# Reading a nanobody interface, mutation by mutation

The target is the RlpA-like protein double-psi beta-barrel domain-containing protein from Agaricomycetes.

Target sequence: MVFYLNQSVLPCLALSFGMVKALTGEATWYTPNGGLGACGAPLQNFEHIVALSSDQYAKGSTCGRRVQVYYKEKSVVATVGDLCPGCGPNSLDLTSSAFEKLTSLDDGRILVTWHYA

Starting nanobody sequence: QVQLQESGGGLVQPGGSLRLSCAASGFDGSLLYSSWVRQAPGEGREWVSDINWDDGSTYYADSVKGRFTIARDNVKNTLYLLMDSLKSDDTAVYYCARKNLYPDTGDRIYYWGQGTQVTVSS

Predicted structure:
């Protein structure tokens, strides 16, 4: 089995893997309290949900995808379930339970790196 | 109790202008920011603009930058979206939203209006 002979697939895959960079943006937190998310499901504070900025929400096309979010030595995985109306580009509003995996809720707004998982 | 009420939508020709209003009442928490979000037929919601409460900074989606202006009137507790040079792509239901902080419970809660229809005929 020689994947090296399929250059159009292998180079794209290798370039994507080697060229993939995390997005940089701000993370805040919110408490949906069972409210209906933009992706169509009720959202609870204990779920690890992300409300994406509109550029990444992409009119709902990213609903259900997962993101890995990094802050210092911490990380969390969250599922796209909502739109953040007040988020700038590449920015995230996490459920309080997800944000707490990164830092204290009192920090409020932090600079993160993240990627789709 | 808490209410966001949009108004000012309607039918307009391409190149026309509209002013949307969002009156807020019944809120007892602190306002973090206010936003306009739209939803075109058959699509998900799309962020349009926001205004940060703390520093008054305004932000716009690329698709509306230079044509739309977000503004607020703190005395009337009203959010505005001034829309100029309207295109058929701007046809949507426009929602206002606000994010409140409740220091007593620590909750940060989004509130959404019911929406106002903007139709740009072409």
């Amino acid at each position: 089995m020689v994947f090296y002979l399929n250059q159009s697939v292998l180079p794209c895959l290798a370039l994507s893997f080697g060229m993939v960079k995390a997005l940089t943006g701000e993370a805040t937190w919110y408490t949906p309290n069972g409210g209906l998310g933009a992706c169509g499901a009720p959202l609870q504070n204990f779920e690890h949900i992300v409300a994406l900025s509109s550029d990444q929400y992409a009119k709902g096309s990213t609903c259900g995808r997962r993101v890995q979010v990094y802050y210092k030595e911490k990380s969390v995985v969250a599922t796209v379930g909502d739109l953040c109306p007040g988020c700038g580009p590449n920015s995230l509003d996490l459920t309080s339970s997800a944000f707490e995996k990164l830092t204290s809720l009192d920090d409020g707004r932090i600079l993160v790196t993240w990627h789709y998982a | 109790q808490v209410q966001l009420q949009e108004s000012g939508g309607g039918l307009v020709q391409p190149g026309g202008s509209l002013r949307l209003s969002c009156a807020a009442s019944g809120f007892d928490g602190s306002l973090l920011y206010s936003s306009w979000v739209r939803q075109a037929p058959g699509e998900g919601r799309e962020w349009v603009s926001d205004i940060n409460w703390d520093d008054g900074s305004t932000y716009y989606a690329d698709s509306v930058k230079g044509r739309f202006t977000i503004a607020r009137d703190n005395v009337k507790n009203t959010l505005y979206l001034l829309m100029d040079s309207l295109k058929s792509d701007d046809t949507a239901v426009y929602y206002c939203a606000r994010k409140n902080l409740y220091p007593d419970t620590g909750d940060r809660i989004y509130y959404w209006g019911q929406g106002t229809q903007v139709t740009v005929s072409s």

All structures here are computed, and each mutation's effect is inferred from a model's assessment of the interface rather than measured.

## The CDR3 loop

Trial 1. Binder Arg108, numbering sequentially along each chain, lies against target Trp29 and Tyr30 and hydrogen-bonds through its backbone to target Thr31. What does R108H do?

Prediction: The effect is negative, and the starting design remains the running best. The model finds no reliable placement for the variant. Histidine may be too short to replace arginine's packing against the aromatic rings.

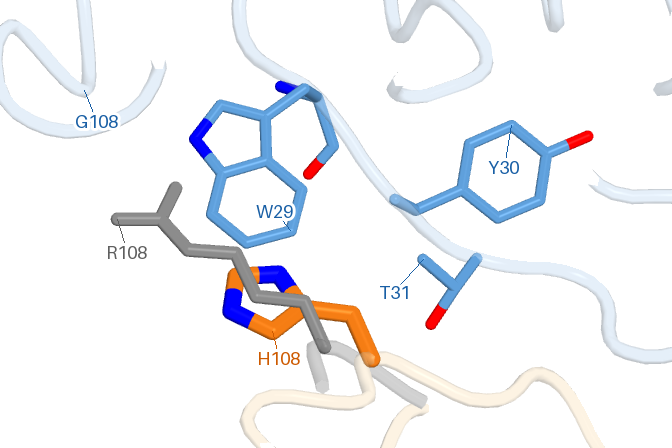
R108H beside target Trp29, Tyr30 and Thr31, with the old side chain gray, the new one orange and target residues blue. Each close-up shows one of several predicted models, with close polar atoms joined by dashes; the text goes by what most predictions agree on, which may be fewer bonds.

Trial 2. Binder Asp107 only grazes target Thr31 and Asn33. What follows from D107E, which keeps the charge and lengthens the side chain?

Prediction: The calculation disfavors it, so it is dropped. The binding arrangement becomes uncertain, leaving no contacts to explain why.

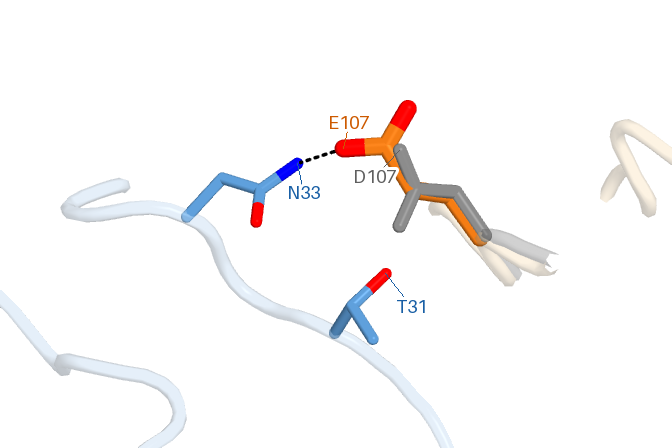
D107E near target Thr31 and Asn33.

Trial 3. Binder Tyr110 touches target Tyr30, Pro85 and Asp93, and hydrogen-bonds to that aspartate. How does Y110F, which removes only the hydroxyl, fare?

Prediction: The variant is less likely to bind, by the model, and is set aside. It has no dependable pose. Phenylalanine cannot donate a side-chain hydrogen bond to target Asp93, which suggests that the hydroxyl helps anchor the loop.

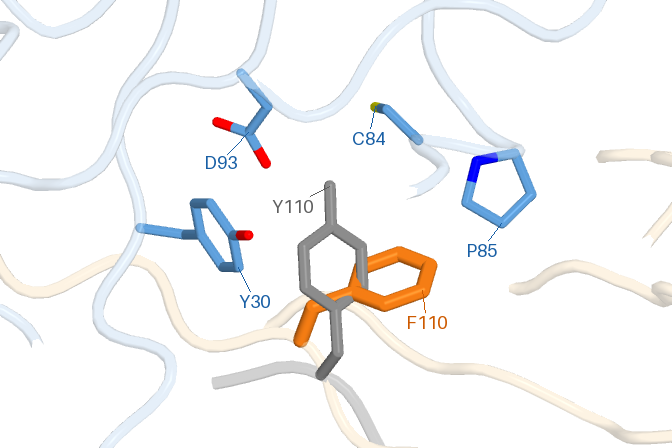
Y110F among target Tyr30, Cys84, Pro85 and Asp93.

## Around target Pro85

Trial 4. At the base of CDR3, binder Ala97 meets target Pro85. What happens when A97Y puts a large ring there?

Prediction: The effect is positive, and A97Y enters the running best. Tyr97 still contacts the proline, while binder Lys99 loses its hydrogen bond to the backbone of target Trp29. Aromatic faces pair well with proline rings, so fuller packing may outweigh that loss.

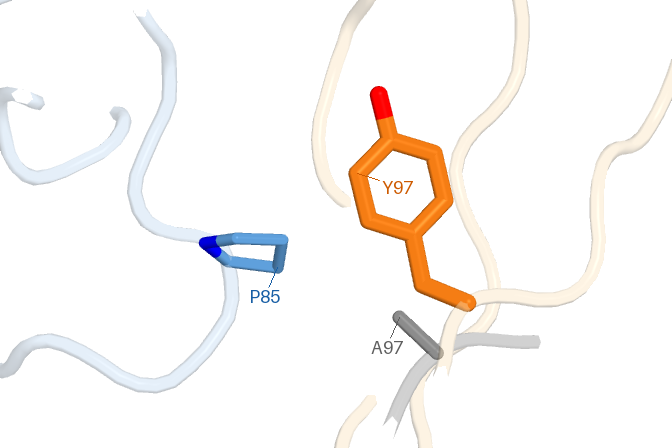
A97Y next to target Pro85.

Trial 5. In CDR1, binder Tyr33 now rests on target Pro85 and Gly86 and hydrogen-bonds to the glycine's backbone. What does Y33W bring?

Prediction: It is strongly favored by the calculation and joins A97Y in the running best. Trp33 gives up the hydrogen bond but covers target Cys84 as well as Pro85 and Gly86. Binder Lys99 regains its bond to target Trp29, and binder Tyr110 reaches target Ala51 and Asp82. The broad indole probably suits this loop, where glycine leaves the backbone accessible.

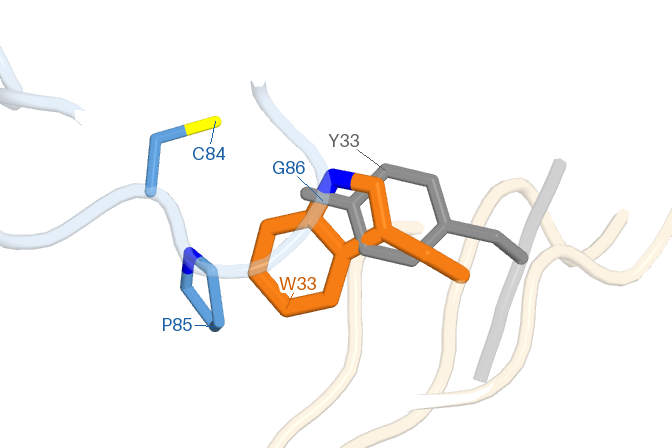
Y33W beside target Cys84, Pro85 and Gly86.

## Along target Trp29 to Asn33

Trial 6. Binder Arg108 still contacts target Trp29, Tyr30 and Thr31. How does R108H behave with Trp33 and Tyr97 in the binder?

Prediction: It is computed to be highly unfavorable and is not kept. His108 preserves those contacts and adds a hydrogen bond to the backbone of target Trp29. Elsewhere, however, binder Val37 leaves target Leu83, and binder Glu43 loses its salt bridge with target Lys59. Those framework losses may outweigh the local gain.

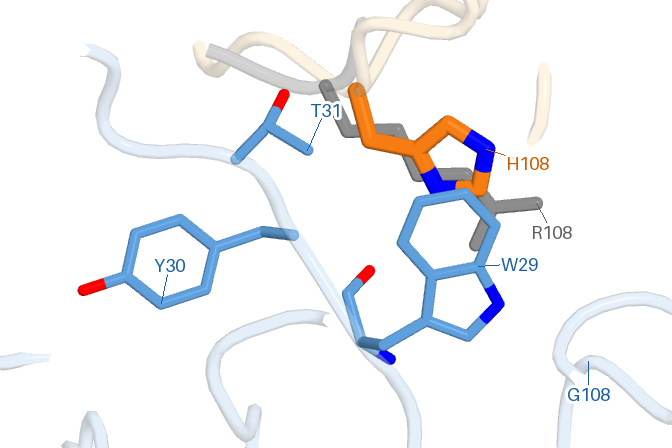
R108H with target Trp29, Tyr30 and Thr31.

Trial 7. Binder Asn52, in CDR2, has no consistent target contact. Binder Asp107 now hydrogen-bonds to target Thr31 and Asn33, and binder Arg108 sits as before. What comes of N52E/D107E/R108H?

Prediction: The effect is strongly negative, and the running best stands. Glu52 just brushes target Gly86, Glu107 loses the aspartate's hydrogen bonds, and His108 again bonds to target Trp29. The loss at 107 could contribute, but R108H was already costly alone.

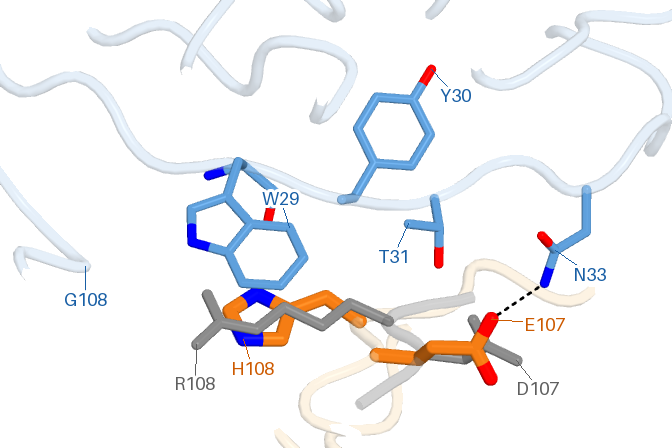
R108H and D107E near target Trp29, Tyr30, Thr31 and Asn33.

Trial 8. Binder Leu31, in CDR1, makes no lasting contact with the target, while binder Asp107 and Arg108 hold the stretch just described. What about L31I/D107E/R108H?

Prediction: This variant is more likely to bind, by the model, and all three mutations are carried forward. Ile31 also lacks a steady partner, and His108 repeats its earlier contacts. Glu107 now hydrogen-bonds to target Asn33, and binder Ile109 settles against that same residue.

Ile31 might act indirectly by shaping CDR1, but it is never tested alone, and this variant also lacks the previous trial's N52E. The credit belongs to the combination, even though two of its mutations were disfavored singly.

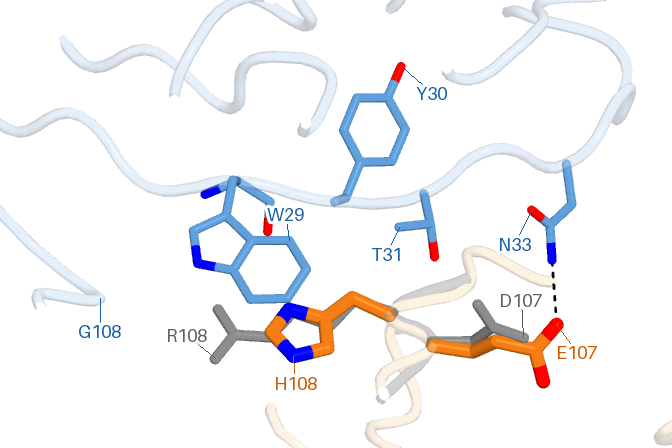
R108H and D107E alongside target Trp29, Tyr30, Thr31 and Asn33.

## The target's Cys84 to Gly86 loop and its surroundings

Trial 9. Binder Trp33 spans target Cys84, Pro85 and Gly86. What is the effect of W33H, a smaller, more polar ring?

Prediction: The calculation strongly disfavors it, and Trp33 stays. The model cannot place the binder with confidence, plausibly because histidine covers too little of the loop.

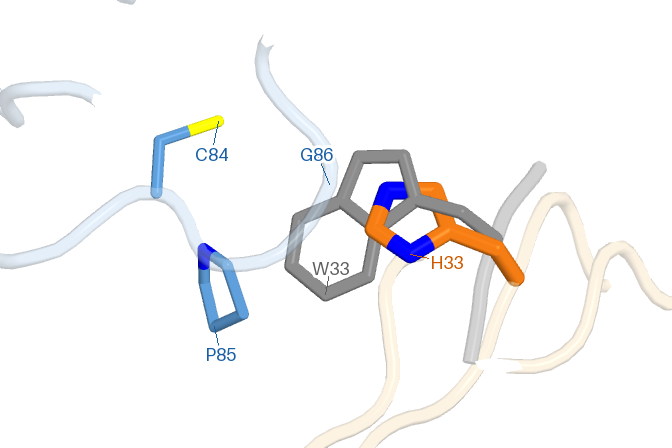
W33H near target Cys84, Pro85 and Gly86.

Trial 10. Binder Trp33 covers that loop, binder Asp50 in CDR2 skims target Pro85 and Gly86, and binder Ile109 touches target Asn33. Where does W33K/D50S/I109Q lead?

Prediction: Binding is far less likely, by the model, and none of these is kept. No trustworthy pose emerges. Trading the indole for a flexible, charged chain is a likely cause, though the mutations cannot be separated.

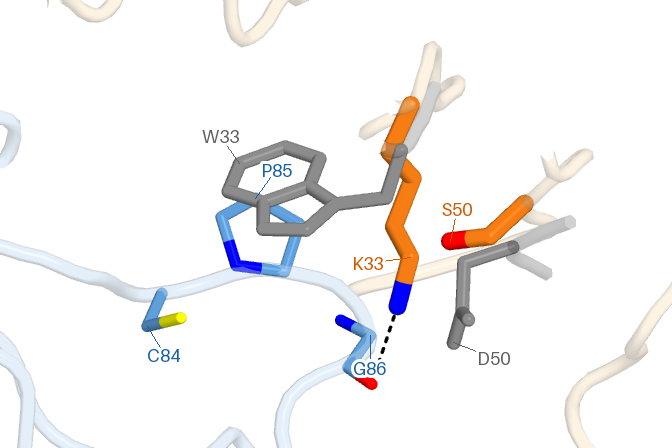
W33K and D50S beside target Cys84, Pro85 and Gly86.

Trial 11. Binder Tyr97 leans on target Pro85. What if Y97E puts an acid there?

Prediction: The effect is large and negative, so Tyr97 remains. The pose is uncertain, but a carboxylate would probably pay heavily for shedding water beside a nonpolar proline ring.

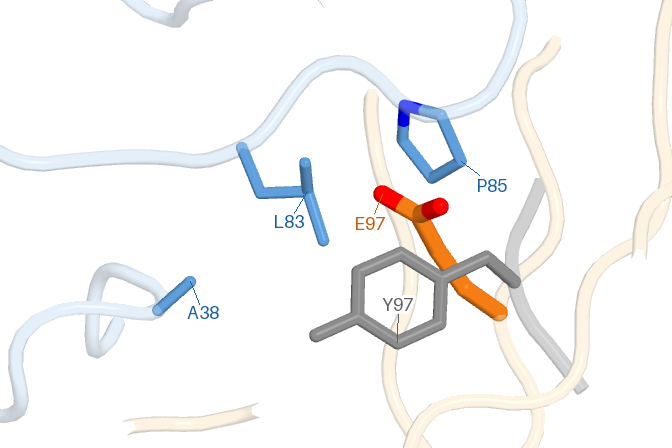
Y97E among target Ala38, Leu83 and Pro85.

Trial 12. Binder Tyr97 and Ile109 touch target Pro85 and Asn33, respectively. Binder Tyr110 now nestles among target Tyr30, Ala51, Asp82 and Cys84 while bonding to Asp93. How does Y97R/I109L/Y110F compare?

Prediction: The set is computed to be very unfavorable and is discarded. Its placement is unreliable. Both a charge at 97 and the missing hydroxyl at 110 are plausible causes, given the earlier single mutations.

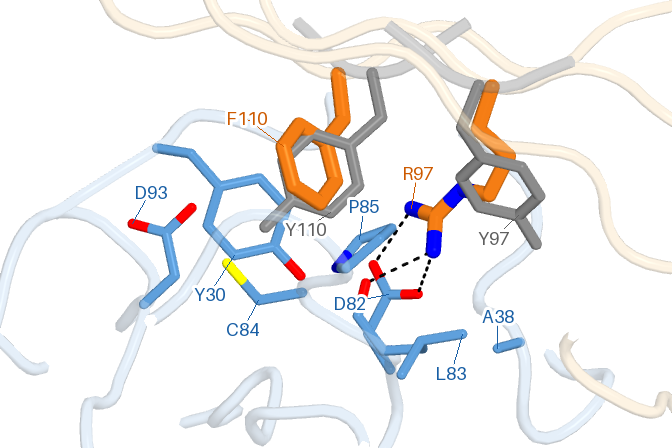
Y110F and Y97R with target Tyr30, Asp82, Leu83, Cys84, Pro85 and Asp93.

Trial 13. Binder Trp33 offers an aromatic face to target Cys84, Pro85 and Gly86. What happens with W33L, which is hydrophobic but has no ring?

Prediction: The model makes binding much less likely, and tryptophan is retained. No clear pose is found. Together with histidine and tyrosine, leucine suggests that this position needs a broad, flat surface as well as hydrophobicity.

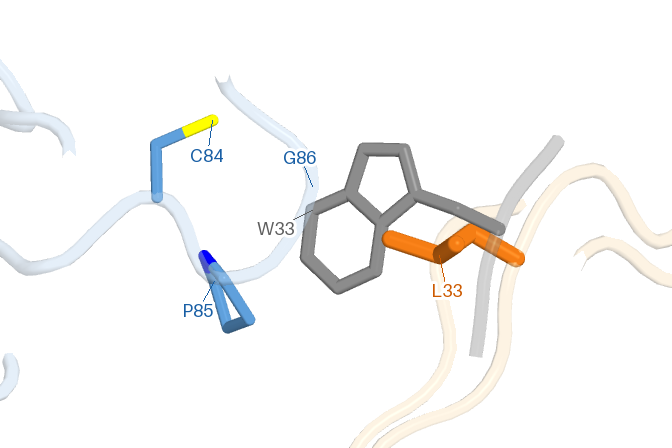
W33L next to target Cys84, Pro85 and Gly86.

Trial 14. Binder Ser35, in CDR1, sits against target Pro85. What does S35D change?

Prediction: It is heavily disfavored by the calculation, so serine stays. The model no longer settles on an arrangement. Aspartate's charge or extra bulk may be hard to accommodate so near the proline.

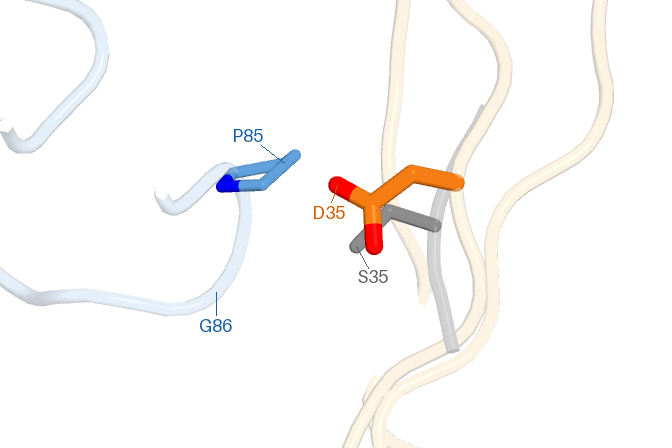
S35D near target Pro85 and Gly86.

Trial 15. Binder Tyr97 meets target Pro85, binder His108 runs along target Trp29 to Thr31, and binder Tyr110 bonds to target Asp93 amid its packing partners. What results from Y97F/H108D/Y110S?

Prediction: The effect is sharply negative, leaving the running best unchanged. There is no credible pose to inspect. Losing the rings at 108 and 110 probably removes much of CDR3's packing, and Phe97 cannot be judged separately.

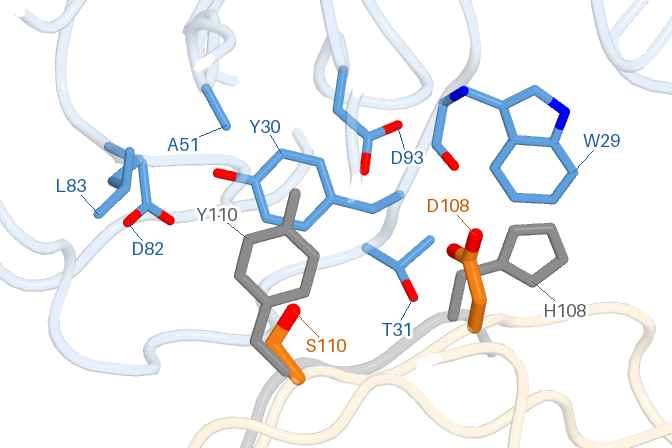
Y110S and H108D, laid onto the earlier design's pose, with target Trp29, Tyr30, Thr31, Ala51, Asp82 and Asp93.

Trial 16. Binder Asp50 makes only glancing contact with target Pro85 and Gly86. How does the neutral, branched replacement D50T fare?

Prediction: It is computed to be strongly unfavorable, and Asp50 is kept. Thr50 presses against target Pro85, and binder Tyr97 gains hydrogen bonds to target Asp82 and the Leu83 backbone. Meanwhile, binder Val37, Lys99 and Ile109 lose their interactions with target Pro85, Trp29 and Asn33, respectively. The binder may shift, gaining contacts at the expense of more valuable ones.

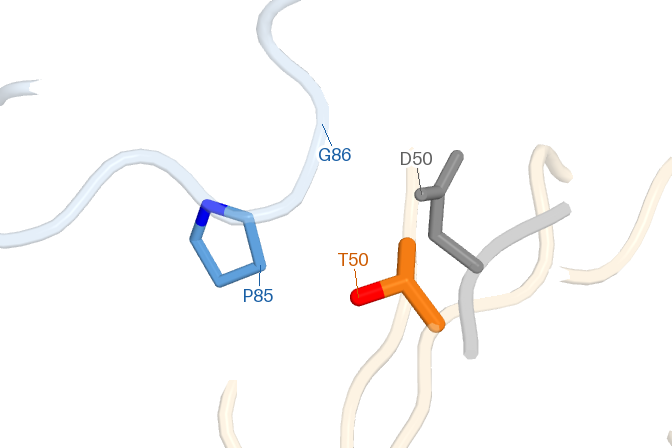
D50T beside target Pro85 and Gly86.

## Beside target Trp29

Trial 17. Binder Gly106, in CDR3, scarcely reaches target Trp29 and Thr31. What happens when G106V gives it a side chain?

Prediction: The calculation disfavors it, and glycine stays. Val106 lies against target Trp29, and binder Tyr97 and Trp112 gain interactions. However, binder Val37 parts from target Leu83 and Pro85, and binder Ile109 from target Asn33. Valine may restrict a backbone shape that glycine allows, altering how the binder sits.

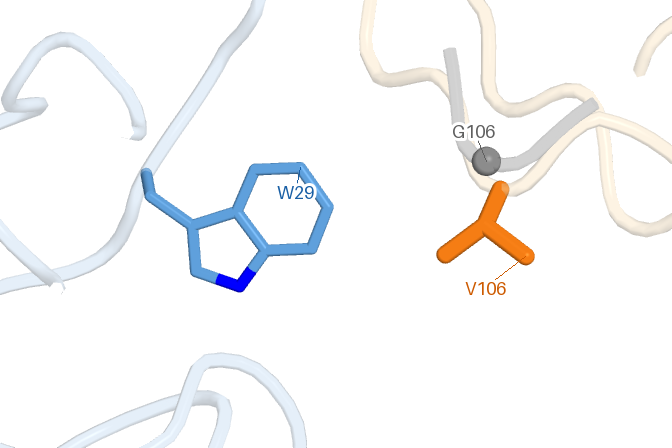
G106V next to target Trp29.

## The whole interface

The overall best is the design from trial 8, carrying L31I/Y33W/A97Y/D107E/R108H. It is predicted to be far more likely to bind than the starting design, and its interface is modelled with confidence.

Final sequence: QVQLQESGGGLVQPGGSLRLSCAASGFDGSILWSSWVRQAPGEGREWVSDINWDDGSTYYADSVKGRFTIARDNVKNTLYLLMDSLKSDDTAVYYCYRKNLYPDTGEHIYYWGQGTQVTVSS

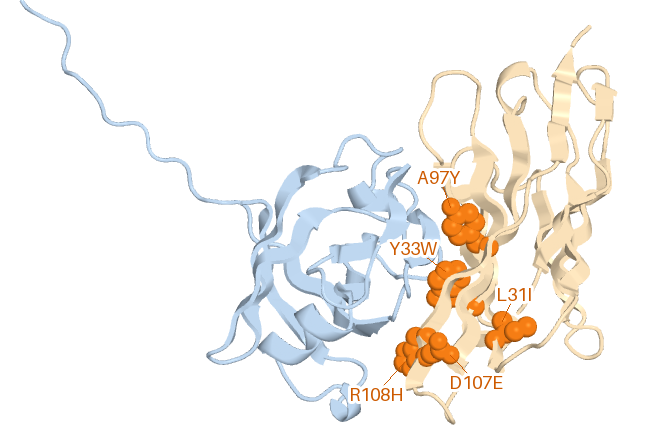
The final complex, with the target pale blue, the binder pale orange and side chains that differ from the start as orange spheres.

The predictions favor aromatic cover around target Pro85: tryptophan at binder position 33 and tyrosine at 97, alongside the binder's small, neutral Ser35 and its framework residues Val37 and Trp47. They also favor tyrosine at binder position 110, whose hydroxyl bonds to target Asp93 while binder Lys99 supplies a salt bridge. Along target Trp29 to Asn33, binder Glu107 and His108 are favored only in the combination that includes Ile31.

By the model, a binder should avoid smaller side chains at 33, acids at 35 or 97, and loss of the hydroxyl at 110. Its Asp50 and Gly106 are preferred to the replacements tried, despite hardly touching the target. New local contacts tend to be disfavored when they come at the cost of existing ones, such as Val37's packing on the target loop.